Antibody Fv mutants against a DUF2093 domain protein

The target, a DUF2093 domain-containing protein from Alphaproteobacteria: MTLSSMSTSGAARLKFLDGDFEIVVPGAFVLCAVTQKQIPLDDLRYWSVDRQEAYFDAAAANQAYLEALAKGEPF

The starting Fv: VH: QVQLLESGAVLARPGTSVKISCKASGFLFTFLYAHWVKQRPGQGLEWIGGNSVDDGETMYDPKFQGRVTITADTSTSTVFMELSSLRSEDTAVYYCARKYSANYDYWGQGTLVTVSS VL: DIQMTQSPSSLSASVGDRVTITCKASQDIFDQLSWYQQKPEKAPKSLIYYSDFLKDGVPSRFSGSGSGTDYTLTISSLQPEDFATYYCLQSGDTLDTFGGGTKVEIK

The heavy chain (HC) and light chain (LC) are numbered sequentially, and residues without a chain label belong to the target. All structures and binding effects here come from computation, and none has been measured at the bench.

The site centers on the target's Ala33 to Lys37 stretch, the loop residue Glu53 and a helical face running from Ala59 to Glu67. HC Phe31 lies between Val34 and that helix, while CDR-H3 meets Ala33, Val34, Gln36 and Glu53. Salt bridges join HC Asp54 to Lys37 and HC Arg98 to Glu67. The LC touches Gly10, Ala11, Arg13 and Gln52. Each mutant is built on, and compared with, the baseline, meaning the best design so far.

1. HC D55N + HC R98F + LC D31E gives a large predicted loss. The mutant has no reliable docking pose, so only the old contacts can guide us. HC Arg98 pairs with Glu67, which phenylalanine cannot do. LC Asp31 pairs with Arg13, and glutamate keeps that charge on a longer arm, while HC Asp55 only grazes Lys37. Losing the arginine is a plausible cause, but the edits are not separated here.

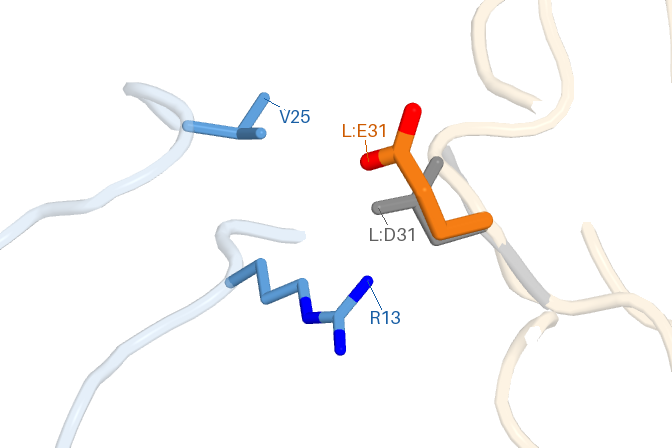
LC D31E near Arg13 and Val25, with the mutant laid onto the earlier pose; old side chains are gray, new ones orange and target residues blue. These views use one predicted model apiece and draw its polar contacts as dashes; only those that persist from model to model count as bonds in the text.

2. With HC F31L, computed binding goes up. In CDR-H1, the phenylalanine rests against Val34, Thr35, Ala59, Ala60 and Gln63. Leucine keeps Val34, Thr35 and Gln63 but no longer reaches the alanines, and the salt bridge from LC Asp52 to Arg13 lapses. A smaller footprint does not itself explain a gain; perhaps the flexible aliphatic side chain settles between loop and helix more easily than a rigid ring. This mutant becomes the baseline.

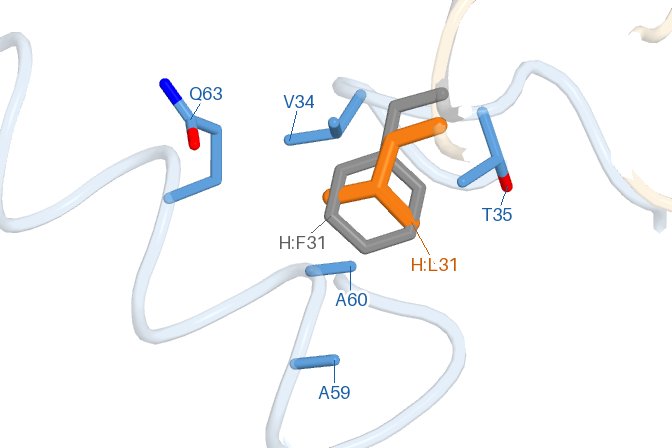
HC F31L with Val34, Thr35, Ala59, Ala60 and Gln63.

3. HC F27L + HC D54V + HC S101R is strongly disfavored by the calculation. No dependable pose emerges. In the baseline, HC Phe27 skims Gln63 and Glu67, HC Asp54 pairs with Lys37, and HC Ser101 makes a backbone-to-backbone hydrogen bond with Ala33. Valine cannot sustain the salt bridge, and arginine may be too bulky where the main chains run so close. Either could contribute, and the blame cannot be assigned.

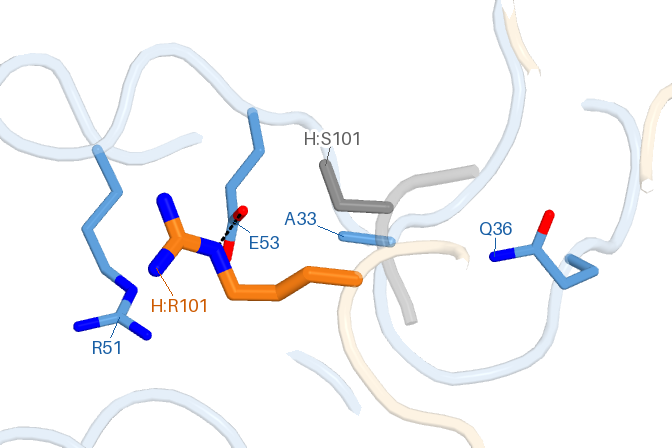
HC S101R with Ala33, Gln36, Arg51 and Glu53.

4. The predicted effect of HC Y33V is positive. The CDR-H1 tyrosine leans on Gln36, whereas the much shorter valine fits against both Thr35 and Gln36. HC Leu31 lets go of Thr35, but the HC Ala102 backbone gains a hydrogen bond to Gln36, and LC Asp52 recovers Arg13. An unfavorable approach of HC Asp105 to Glu67 also disappears. Removing the ring probably lets this target segment sit more snugly. The edit joins HC F31L in the baseline.

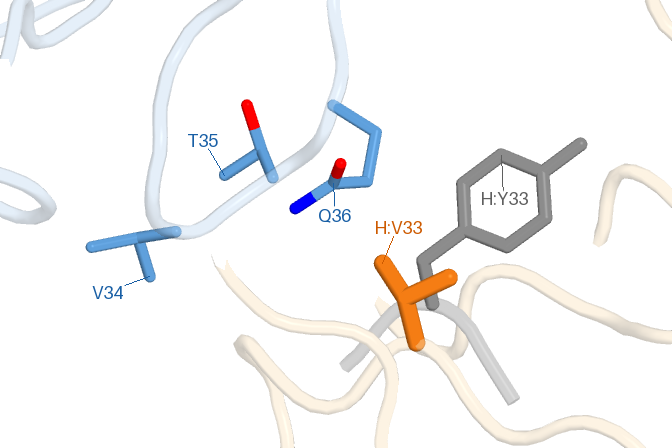
HC Y33V with Val34, Thr35 and Gln36.

5. HC S101T is inferior by the score. In the current baseline, this CDR-H3 serine bonds to Ala33 through its backbone and also hydrogen-bonds to Glu53. Threonine preserves the backbone link and presses against both residues, but the Glu53 hydrogen bond is gone. The added methyl may crowd the site or turn the hydroxyl away, so serine stays.

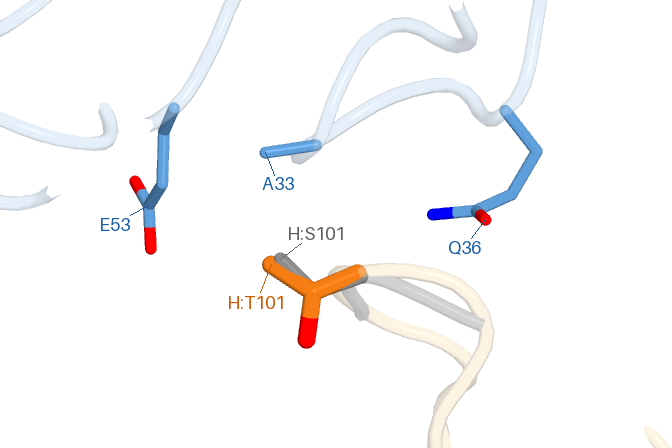
HC S101T with Ala33, Gln36 and Glu53.

6. HC D55T leaves computed binding essentially unchanged. The aspartate in CDR-H2 only brushes Lys37, and threonine is similarly loose beside Ser5 and Lys37. Elsewhere, HC Leu31 regains Thr35 and the backbones of LC Gly92 and LC Asp93 bond to Thr8, with no net predicted benefit. The charge at this position seems dispensable in this setting, and the baseline stands.

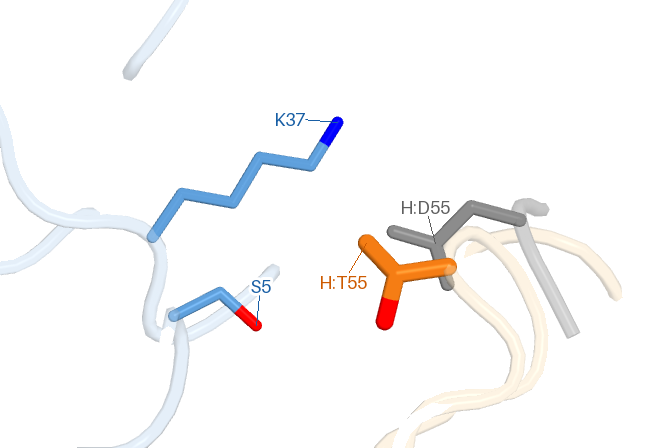
HC D55T with Ser5 and Lys37.

7. For LC F30W, the predicted effect is neutral. The CDR-L1 phenylalanine sits on Gly10 and Ala11, near the target's N-terminus, while the larger tryptophan finds no lasting contact. Since giving up this packing costs so little, it is probably a minor part of the interface. The edit is not kept.

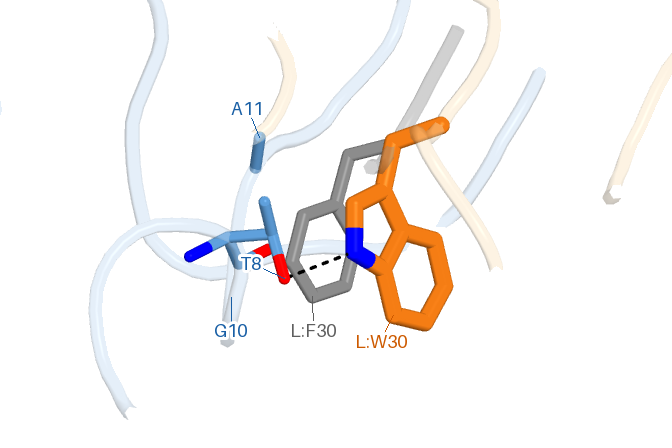
LC F30W with Thr8, Gly10 and Ala11.

8. Computed binding goes down with HC D54Y. The CDR-H2 aspartate forms a salt bridge with Lys37, and tyrosine replaces it with packing against Thr35 and Lys37. The backbone hydrogen bond from HC Lys99 to Gln36 is lost too. A ring can cover a lysine's aliphatic stem but cannot balance its charge, which apparently matters more here. Aspartate is retained.

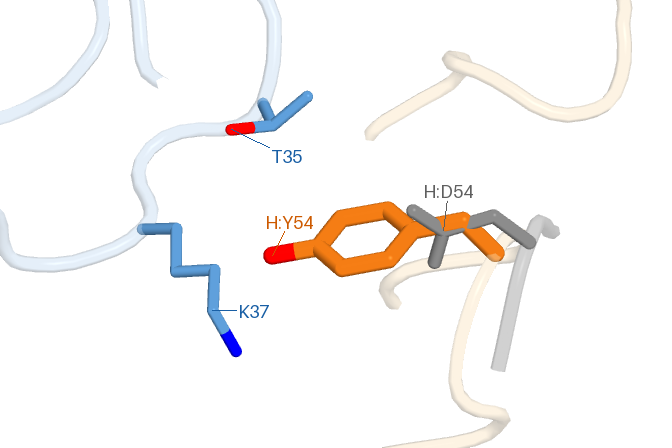
HC D54Y with Thr35 and Lys37.

9. HC Y100R brings a large predicted loss. This CDR-H3 tyrosine lies across Ala33, Val34 and Glu53 and hydrogen-bonds to Glu53. Arginine still touches Val34, bonds to its backbone and forms a salt bridge with Glu67. However, it abandons Ala33 and Glu53, and the HC Lys99 backbone again loses Gln36. The new ion pair seems a poor substitute for a flat ring that combines nonpolar packing with a well-placed hydroxyl.

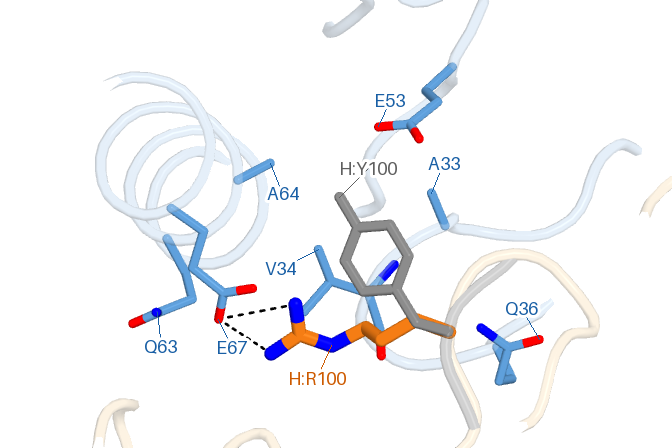
HC Y100R with Ala33, Val34, Gln36, Glu53, Gln63, Ala64 and Glu67.

10. HC F27L + HC K99R + LC F53I is far superior by the score. The direct changes are modest. HC Leu27 just grazes Gln63, HC Arg99 packs against Gln36 without the lysine's backbone hydrogen bond, and LC Ile53 gives up the phenylalanine's faint touch on Arg13. The whole pose shifts, bringing HC Glu57 into a hydrogen bond with Ser5 and LC Phe30 onto Thr8. HC Val33 and HC Ala102 lose Gln36, HC Ser101 loses its bond to Glu53, and HC Asp105 again approaches Glu67. These contacts do not readily explain so large a predicted gain, and no single edit can be credited. All three enter the baseline.

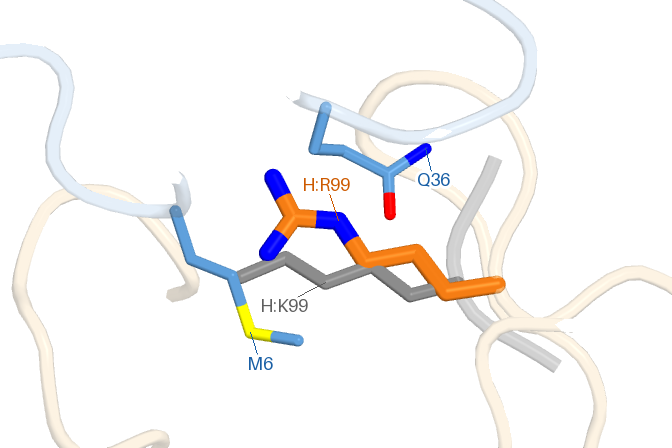
HC K99R with Met6 and Gln36.

11. Under HC L31F + HC S101Y + LC D56K, computed binding goes down sharply. On paper the contacts look good. HC Phe31 recovers Thr35, Ala59 and Ala60, and HC Tyr101 keeps the backbone bond to Ala33 while packing against it. In CDR-L2, LC Lys56 rests on Glu73, removing a like-charge pairing. The contacts therefore do not account for the result. The mutant does undo the favorable HC F31L and enlarge HC Ser101, where even threonine is disfavored, so crowding is a reasonable suspicion.

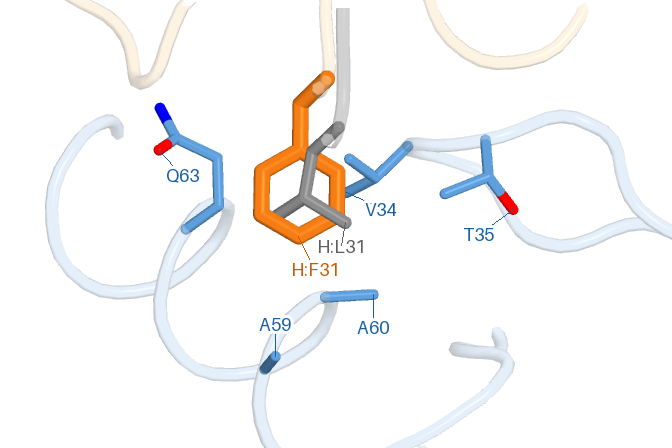
HC L31F with Val34, Thr35, Ala59, Ala60 and Gln63.

12. LC F30Y is about level with the baseline by the score. In the shifted pose, phenylalanine lies against Thr8 and Ser9, and tyrosine does the same, while HC Glu57 loses its bond to Ser5. Together with the tryptophan result, this suggests a permissive edge position with little preference among aromatics. Phenylalanine remains.

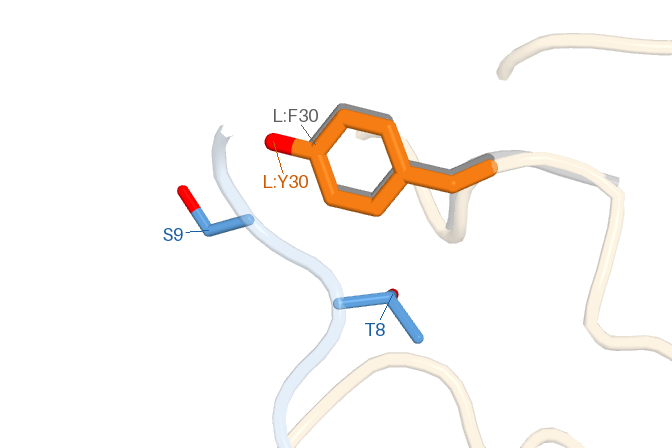
LC F30Y with Thr8 and Ser9.

13. HC L27T is disfavored by the calculation. Leucine scarcely reaches Gln63, whereas threonine hydrogen-bonds to both Gln63 and Glu67. HC Val33 also regains Gln36 and HC Asp105 moves clear of Glu67, though the bond from HC Glu57 to Ser5 goes. The largely favorable contact changes leave the result unexplained. A larger nonpolar residue may help support CDR-H1 itself, and exposed hydrogen bonds often add little because they replace bonds to water.

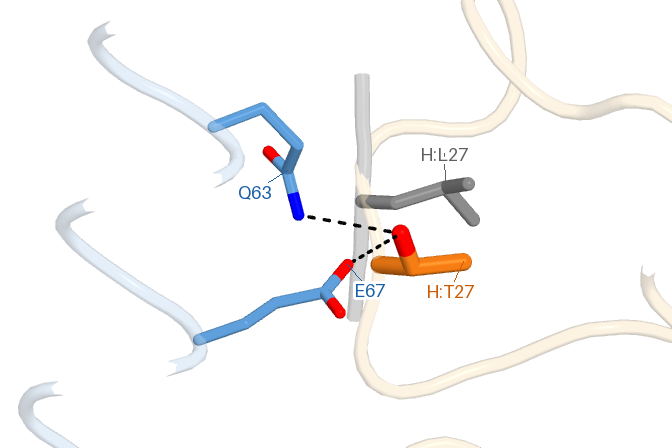
HC L27T with Gln63 and Glu67.

14. The predicted effect of HC V33F + HC R98Y + LC D93S is strongly negative. The complex cannot be placed with confidence. Phenylalanine restores a ring where HC Val33 fits against Thr35, and tyrosine removes the charge that HC Arg98 offers Glu67. LC Asp93, in CDR-L3, has only glancing contact with Met6 and Ser7. The HC edits are the likelier culprits, although this mutant cannot distinguish them.

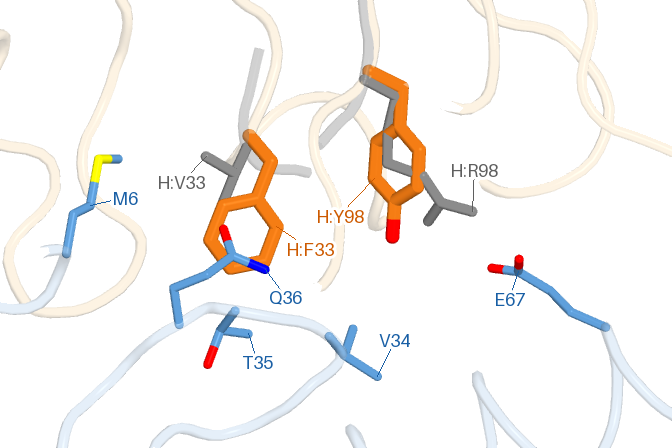
HC V33F + HC R98Y near Met6, Val34, Thr35, Gln36 and Glu67, with the mutant laid onto the earlier pose.

15. HC R98G causes a large predicted loss. Glycine removes the side chain that pairs with Glu67, and no convincing pose remains. This isolates the position also changed in mutants 1 and 14, so phenylalanine, tyrosine and glycine here all accompany a loss of defined docking. The salt bridge is the simplest common explanation, though an arginine at the base of CDR-H3 may also help shape the loop.

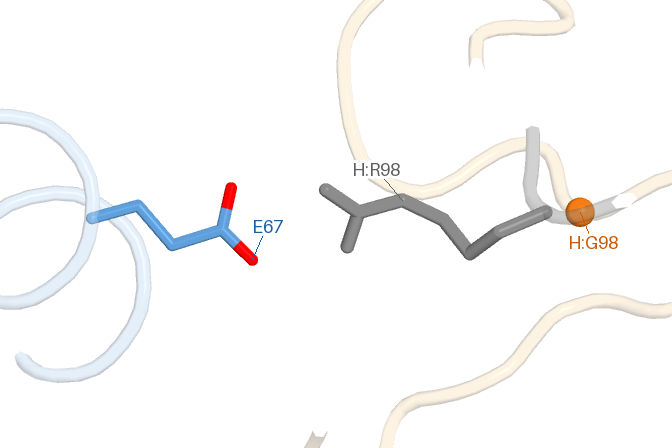
HC R98G with Glu67.

16. LC D56V + LC D93V + LC T94Q makes no appreciable difference to computed binding. LC Val56 packs against Glu73 in place of a repelling aspartate. In CDR-L3, LC Val93 loses the slight contact with Met6 and Ser7, and LC Gln94 grazes Ser4 where threonine grazed Ser4 and Ser7. HC Glu57 releases Ser5. These positions appear peripheral, unless opposing effects cancel, and the edits are not adopted.

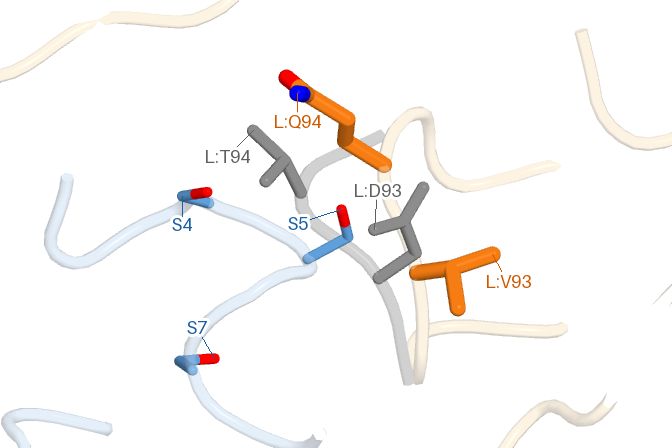
LC T94Q + LC D93V with Ser4, Ser5 and Ser7.

The best design overall is mutant 10, carrying HC F27L + HC F31L + HC Y33V + HC K99R + LC F53I. Its predicted binding is far superior to that of the starting Fv, and its interface is modelled with confidence.

The final Fv: VH: QVQLLESGAVLARPGTSVKISCKASGLLFTLLVAHWVKQRPGQGLEWIGGNSVDDGETMYDPKFQGRVTITADTSTSTVFMELSSLRSEDTAVYYCARRYSANYDYWGQGTLVTVSS VL: DIQMTQSPSSLSASVGDRVTITCKASQDIFDQLSWYQQKPEKAPKSLIYYSDILKDGVPSRFSGSGSGTDYTLTISSLQPEDFATYYCLQSGDTLDTFGGGTKVEIK

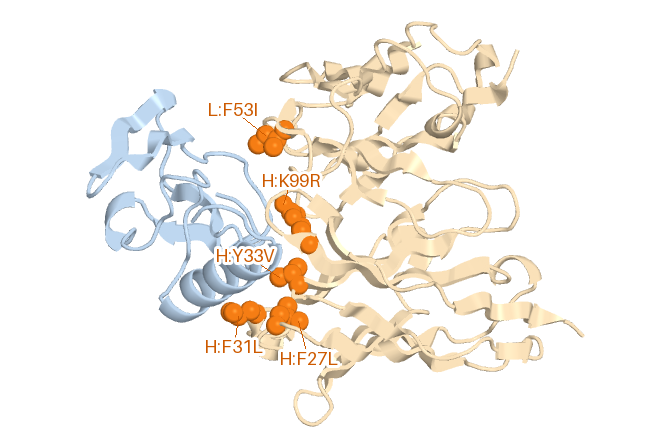
The final complex, with the target pale blue, the binder pale orange and side chains that differ from the start as orange spheres.

The predictions favor an interface carried by the HC. They call for arginine at HC 98 facing Glu67, aspartate at HC 54 facing Lys37, and tyrosine at HC 100 covering Ala33 and Val34 while bonding to Glu53. Beside it, a small serine at HC 101 suits the backbone pairing with Ala33. CDR-H1 does best with aliphatic side chains: leucine at HC 31 against Val34 and Gln63, valine at HC 33 against Thr35, and leucine over threonine at HC 27. Arginine at HC 99, against Gln36, and isoleucine at LC 53 are supported only as part of a combination. HC 55 and the LC positions facing the target's N-terminal loop appear more tolerant.

The calculations argue against aromatic rings at HC 31 and HC 33, added bulk at HC 101, and giving up either the salt bridges of HC Asp54 and HC Arg98 or the ring of HC Tyr100. Extra packing or hydrogen bonds at the rim bring no dependable predicted gain on this target.